# Mutations in a nanobody designed against a Capsulimonas heme oxygenase

The target is the biliverdin-producing heme oxygenase from Capsulimonas.

Target sequence: MSIELLRRETRQDHQRLEDRLDIHARCATARSYRRLLERFHGFYAPYEAALKRSASLLPDSLHWESRVRLPRLIDDLAAMGVPARQCERLARCPGAPRPETRAEILGCLYVTEGSTLGGQIIRRRIHEMYGSEAPPTAFFEGYGARTGSHWRALCAAIDGALLSPTEQEAMTRVAQGVFRTLETWLCDESPHEEFDA

Starting nanobody, numbered sequentially along the chain: QVQLVETGGGLVQAGGSLRLSCAASGNISSSWIIGWFRQAPGKQRELVAAIITSGSIRYADSVKGRFTISRDNTKGSVYLQMNSLKPEDTAVYYCAALSLRLWDPNNDYWGRGTQVTVSS

All structures and binding changes described here are computational predictions, not measurements.

## Trial 1: I33V and L102V

Together, I33V and L102V leave predicted binding about where it is in the starting design. In the binder's CDR1, residue 33 trades contact with target His24 for Met129. In CDR3, Val102 keeps the backbone hydrogen bond to target Glu18 and the contact with Ile122, but exchanges Ile23, Ser115 and Phe140 for Gly118 and Ile121. With further gains and losses nearby, the shorter side chains seem to redistribute contact without net benefit. The starting design remains the current lead.

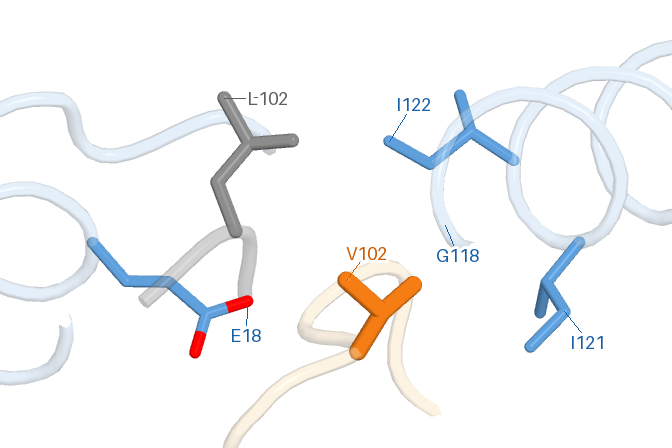
L102V with the old binder laid onto the new pose, showing the old side chain in gray, the new one in orange and target Glu18, Gly118, Ile121 and Ile122 in blue. These views use one predicted model apiece and draw its polar contacts as dashes; the text follows the consensus of the predictions, so the two can differ.

## Trial 2: I52F and R58M

The CDR2 pair I52F and R58M is computed to be unfavorable and is not kept. Phe52 retains isoleucine's contact with target Met129 but loses His24. Met58 lies against target Met129 and Tyr130, yet cannot donate arginine's hydrogen bond to the Met129 backbone. Either loss could be responsible.

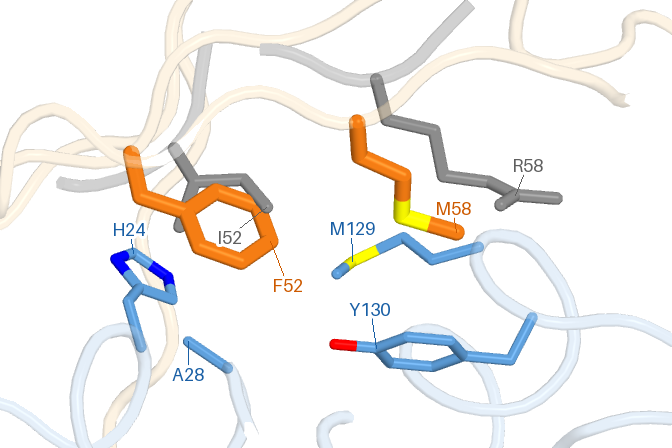
I52F and R58M with target His24, Ala28, Met129 and Tyr130.

## Trial 3: W103F

Predicted binding is weaker with W103F in CDR3. The binder's Trp103 nestles among helical target residues, including His14, Leu17, Ser115, Phe179 and Leu182, and hydrogen bonds to the Val111 backbone. Phenylalanine is smaller and lacks the indole NH, but the variant cannot be placed reliably, so its contacts are unknown. Tryptophan stays.

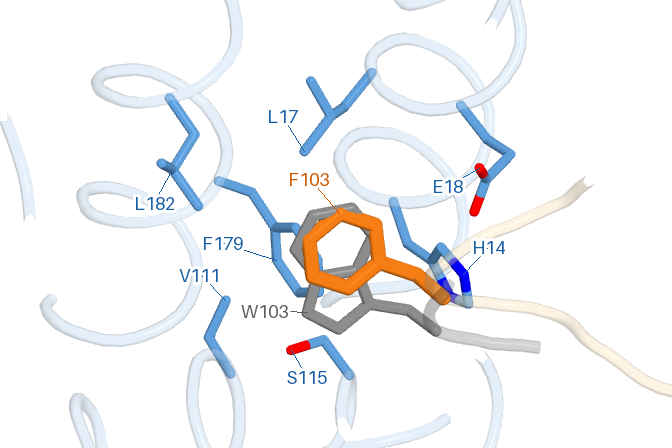
W103F among target His14, Leu17, Val111, Phe179 and Leu182.

## Trial 4: S54H

The CDR2 mutation S54H brings a predicted gain and enters the current lead. Neither serine nor histidine touches the target consistently here, so direct contacts do not explain the result. Elsewhere, the backbone of binder Ser31 gains a hydrogen bond to target His24, while binder Arg45 approaches the similarly charged target Arg125. The benefit may arise indirectly, through loop positioning.

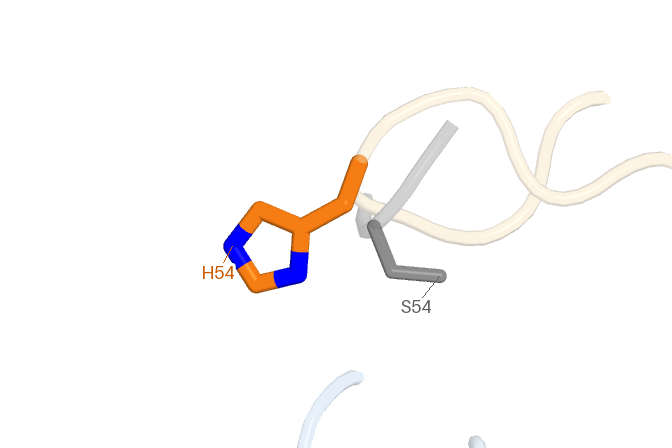
S54H with the old binder laid onto the new pose and no target residue near enough to draw.

## Trial 5: W103F

Made in the lead carrying His54, W103F causes a large predicted loss and is discarded. Phe103 occupies much the same site, and its backbone hydrogen bonds to target His14 and Glu18. However, it no longer reaches target Val111 or Gly114, and the hydrogen bond to the Val111 backbone disappears. Aromatic character alone appears insufficient here.

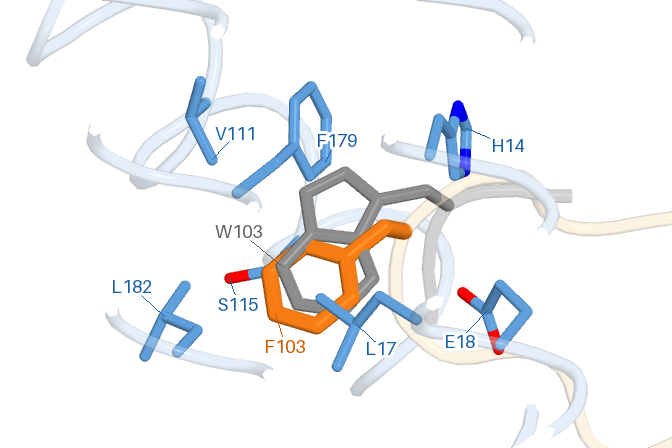
W103F with target His14, Glu18, Val111, Ser115 and Phe179.

## Trial 6: L98W and D108P

With L98W and D108P in CDR3, predicted affinity decreases sharply, and neither is retained. In the current lead, Leu98 only grazes target Arg125, whereas Asp108 forms a salt bridge with it. The variant yields no trustworthy binding geometry. Proline removes the charge and constrains the backbone, while tryptophan adds bulk, but their effects cannot be separated.

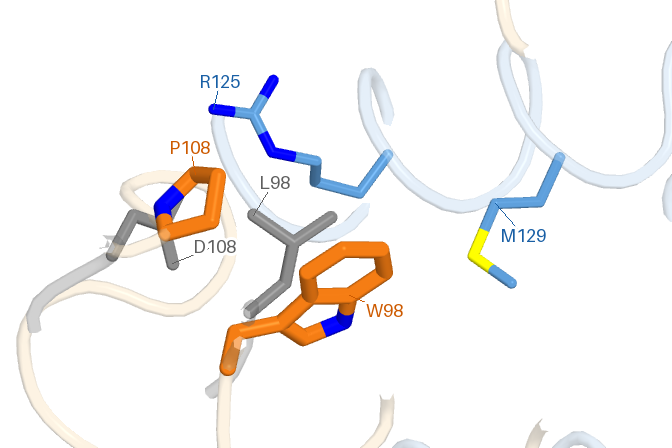
L98W and D108P laid onto the earlier design's pose, beside target Arg125 and Met129.

## Trial 7: T53A

T53A, in CDR2, is computed to be roughly neutral. The binder's Thr53 rests against target His24. Alanine preserves that contact, adds a backbone hydrogen bond to the same residue and touches target Ala25. These additions bring no clear advantage, so the current lead stands.

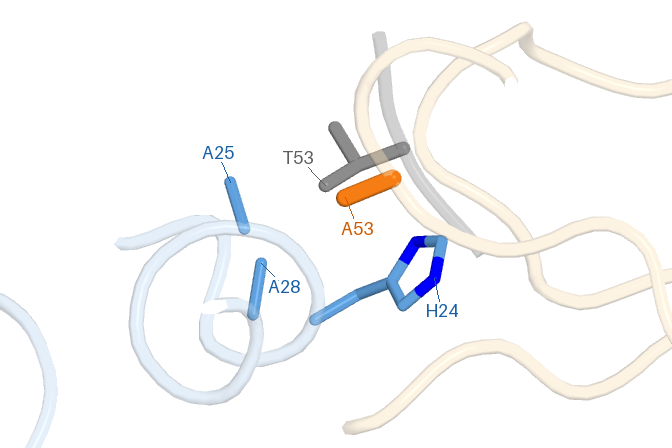
T53A beside target His24, Ala25 and Ala28.

## Trial 8: T53S

Predicted affinity hardly moves with T53S. Serine keeps the hydroxyl but lacks threonine's methyl group, and it exchanges contact with target His24 for a hydrogen bond to target Asp22. The position seems to accept several small side chains, and Thr53 remains.

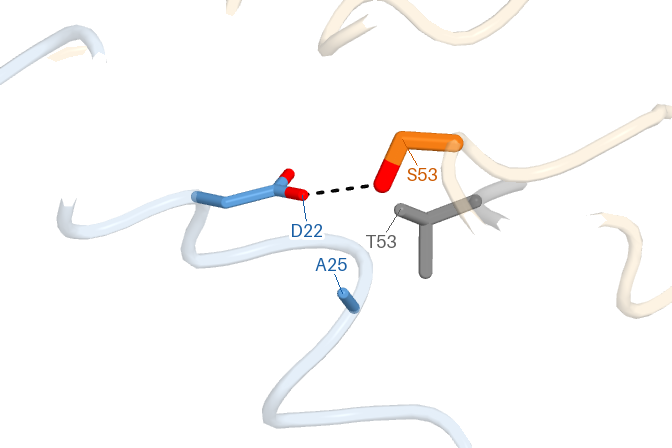
T53S near target Asp22 and Ala25, with the old binder laid onto the new pose.

## Trial 9: L98Y

L98Y makes no appreciable difference to predicted binding and is not adopted. Tyrosine turns leucine's marginal contact with target Arg125 into fuller packing. That an aromatic ring is tolerated hints that D108P contributes to the loss in trial 6, although the larger tryptophan could behave differently.

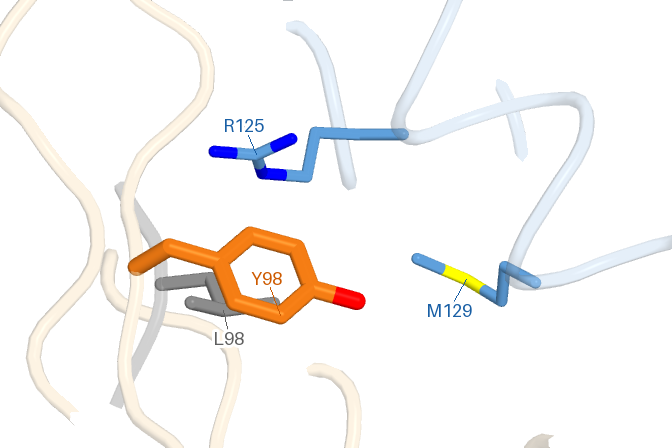
L98Y beside target Arg125 and Met129.

## Trial 10: D104S

The modelled interface improves with D104S in CDR3, which joins the current lead. Asp104 engages target Glu18 only through a backbone hydrogen bond. Serine keeps this bond, fits against Glu18 and adds side-chain hydrogen bonds to target His14 and Glu18. Replacing a carboxylate with a small hydrogen bond donor plausibly also relieves repulsion from the glutamate. The gain comes even though binder Trp103 loses its packing against target Val111 and Gly114.

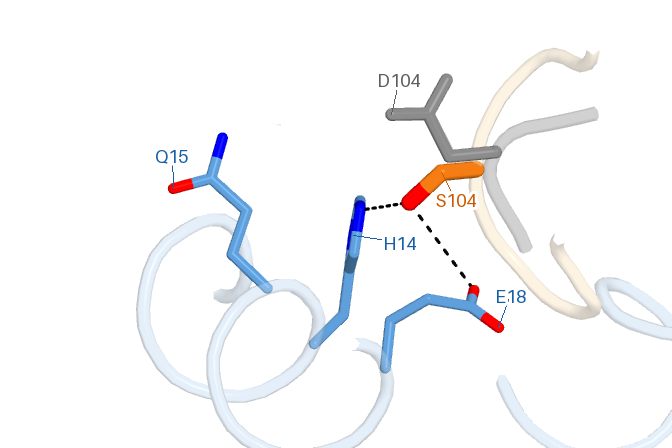
D104S with target His14, Gln15 and Glu18.

## Trial 11: W103F

With Ser104 in place, W103F is again computed to be unfavorable and is dropped. Phe103 picks up target Leu21 but loses Phe179 and the hydrogen bond to the Val111 backbone. The neighboring binder Ser104 also loses its side-chain bond to target Glu18. The consistent direction across backgrounds suggests that the indole's size and NH donor suit this site.

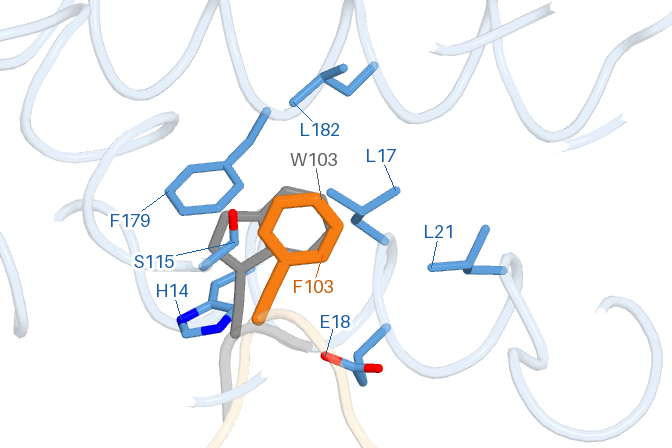
W103F among target His14, Leu17, Leu21, Phe179 and Leu182.

## Trial 12: L102Y

L102Y gives a predicted loss, so leucine stays. Tyrosine preserves the contacts with target Glu18, Ser115, Ile122 and Phe140, adds Phe40 and Gly119, and hydrogen bonds to Arg69. The added contacts do not explain the outcome. One possibility is that accommodating a rigid ring and its hydroxyl costs more than they return.

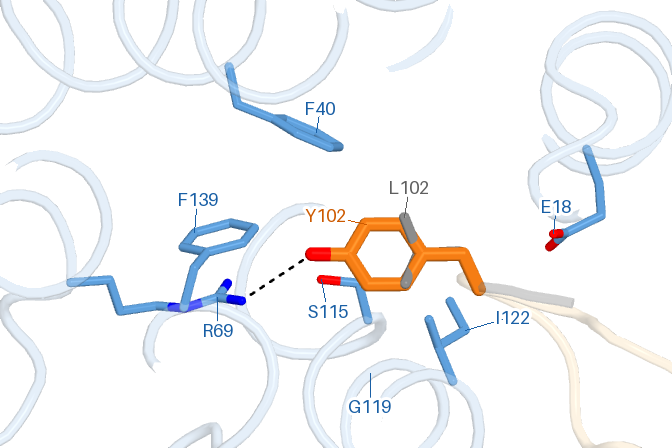
L102Y with target Phe40, Arg69, Ser115, Gly119 and Ile122.

## Trial 13: I52N

Predicted affinity decreases with I52N, and the current lead is unchanged. The binder's Ile52 makes a hydrophobic contact with target Met129, which asparagine gives up to touch and hydrogen bond with target His24. Binder Ser104 also loses some of its hold on target Glu18. The new polar interaction apparently fails to compensate.

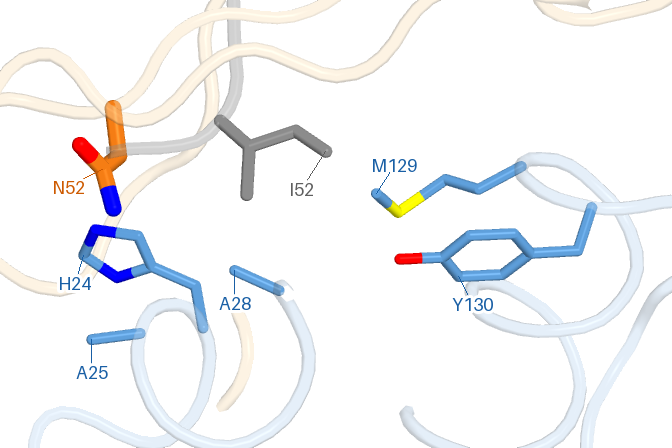
I52N near target His24, Ala28, Met129 and Tyr130.

## Trial 14: W32F and S56I

Predicted binding is stronger with W32F and S56I, and both pass into the current lead. In CDR1, residue 32 only brushes target His24 with either ring. In CDR2, Ser56 has no persistent partner, whereas Ile56 reaches target Ala28. This new nonpolar contact is a plausible source of the gain, but neither mutation is tested alone.

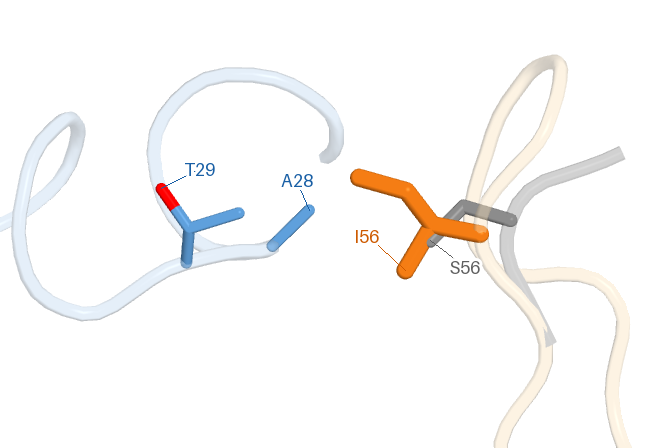
S56I beside target Ala28 and Thr29.

## Trial 15: L100Y

The CDR3 mutation L100Y leaves predicted affinity essentially level. Tyrosine maintains leucine's contacts with target His24, Ile122 and Arg125, adding Ile23 and a hydrogen bond to the Arg125 backbone. Leucine may already supply the useful packing, and it is retained.

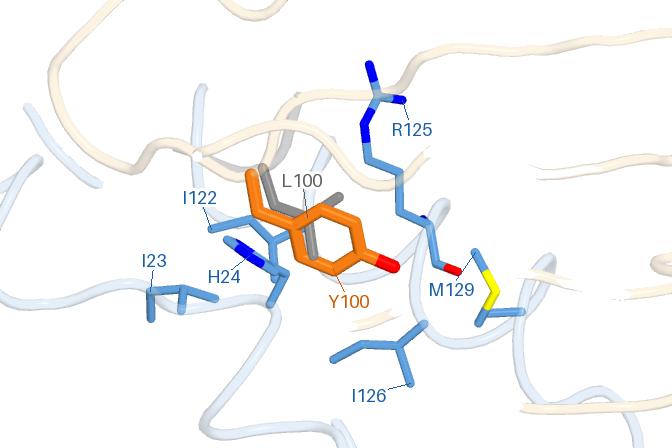
L100Y with target Ile23, His24, Ile122 and Arg125.

## Trial 16: R101K

R101K, also in CDR3, is close to neutral for predicted binding and is not carried forward. Arginine and lysine both lie against target Glu18. Each offers a long chain with a positive tip, which probably makes them interchangeable beside this acidic residue.

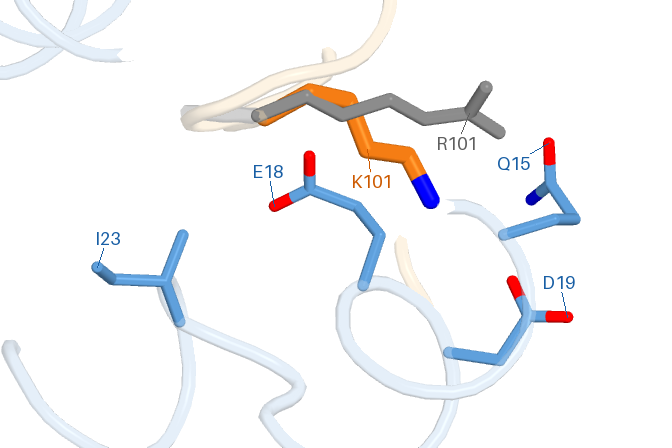
R101K near target Gln15, Glu18, Asp19 and Ile23.

## Trial 17: L102G

The modelled interface deteriorates severely with L102G, and the current lead stands. Glycine removes the side chain that meets target Ser115, Ile122 and Phe140, and the variant has no dependable placement on the target. Lost hydrophobic packing and a more flexible CDR3 are both reasonable explanations.

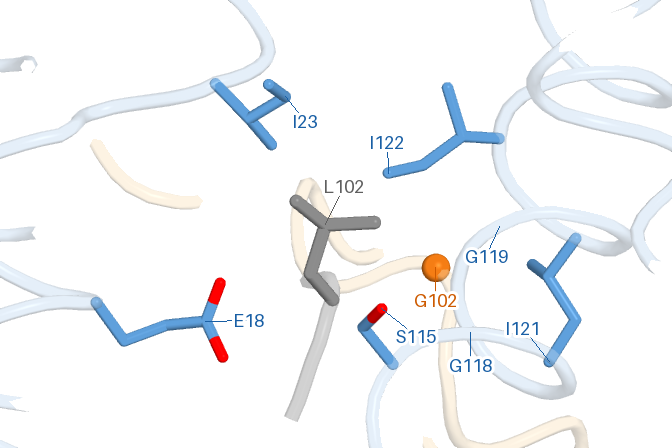
L102G laid onto the earlier design's pose, with target Glu18, Ile23, Ser115 and Ile122.

## The final design

The best design overall is the product of trial 14, carrying W32F, S54H, S56I and D104S. Its predicted binding is far stronger than that of the starting nanobody, and its interface is modelled with confidence.

Final sequence: QVQLVETGGGLVQAGGSLRLSCAASGNISSSFIIGWFRQAPGKQRELVAAIITHGIIRYADSVKGRFTISRDNTKGSVYLQMNSLKPEDTAVYYCAALSLRLWSPNNDYWGRGTQVTVSS

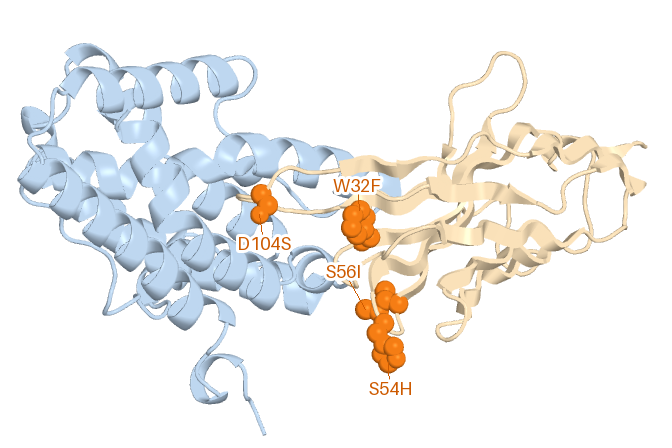
The final complex, with the target in pale blue, the binder in pale orange and the side chains that differ from the start as orange spheres.

## What this target wants from a binder

The predictions favor an interface built around CDR3. Tryptophan suits binder position 103, lying against target Leu17, Phe179 and Leu182 while bonding to the Val111 backbone. Position 102 favors a medium aliphatic side chain: leucine serves, and valine is tolerated alongside I33V. At 104, a small neutral donor is preferred to an acid beside target Glu18. Binder Leu98, Leu100 and Asp108 surround target Arg125; either leucine can become tyrosine, and the aspartate's salt bridge is probably worth preserving.

In CDR2, the predictions favor isoleucine at 52 against target Met129, histidine at 54 for reasons the contacts leave open, and isoleucine at 56 against target Ala28, tested only with W32F. Binder Arg58 bonds to the backbones of target Met129 and Tyr130 and pairs with Glu133. Position 53 accepts various small residues, and 101 takes arginine or lysine.

The changes to avoid, by these predictions, are phenylalanine at 103, glycine or tyrosine at 102, asparagine at 52, and the pairs I52F with R58M and L98W with D108P.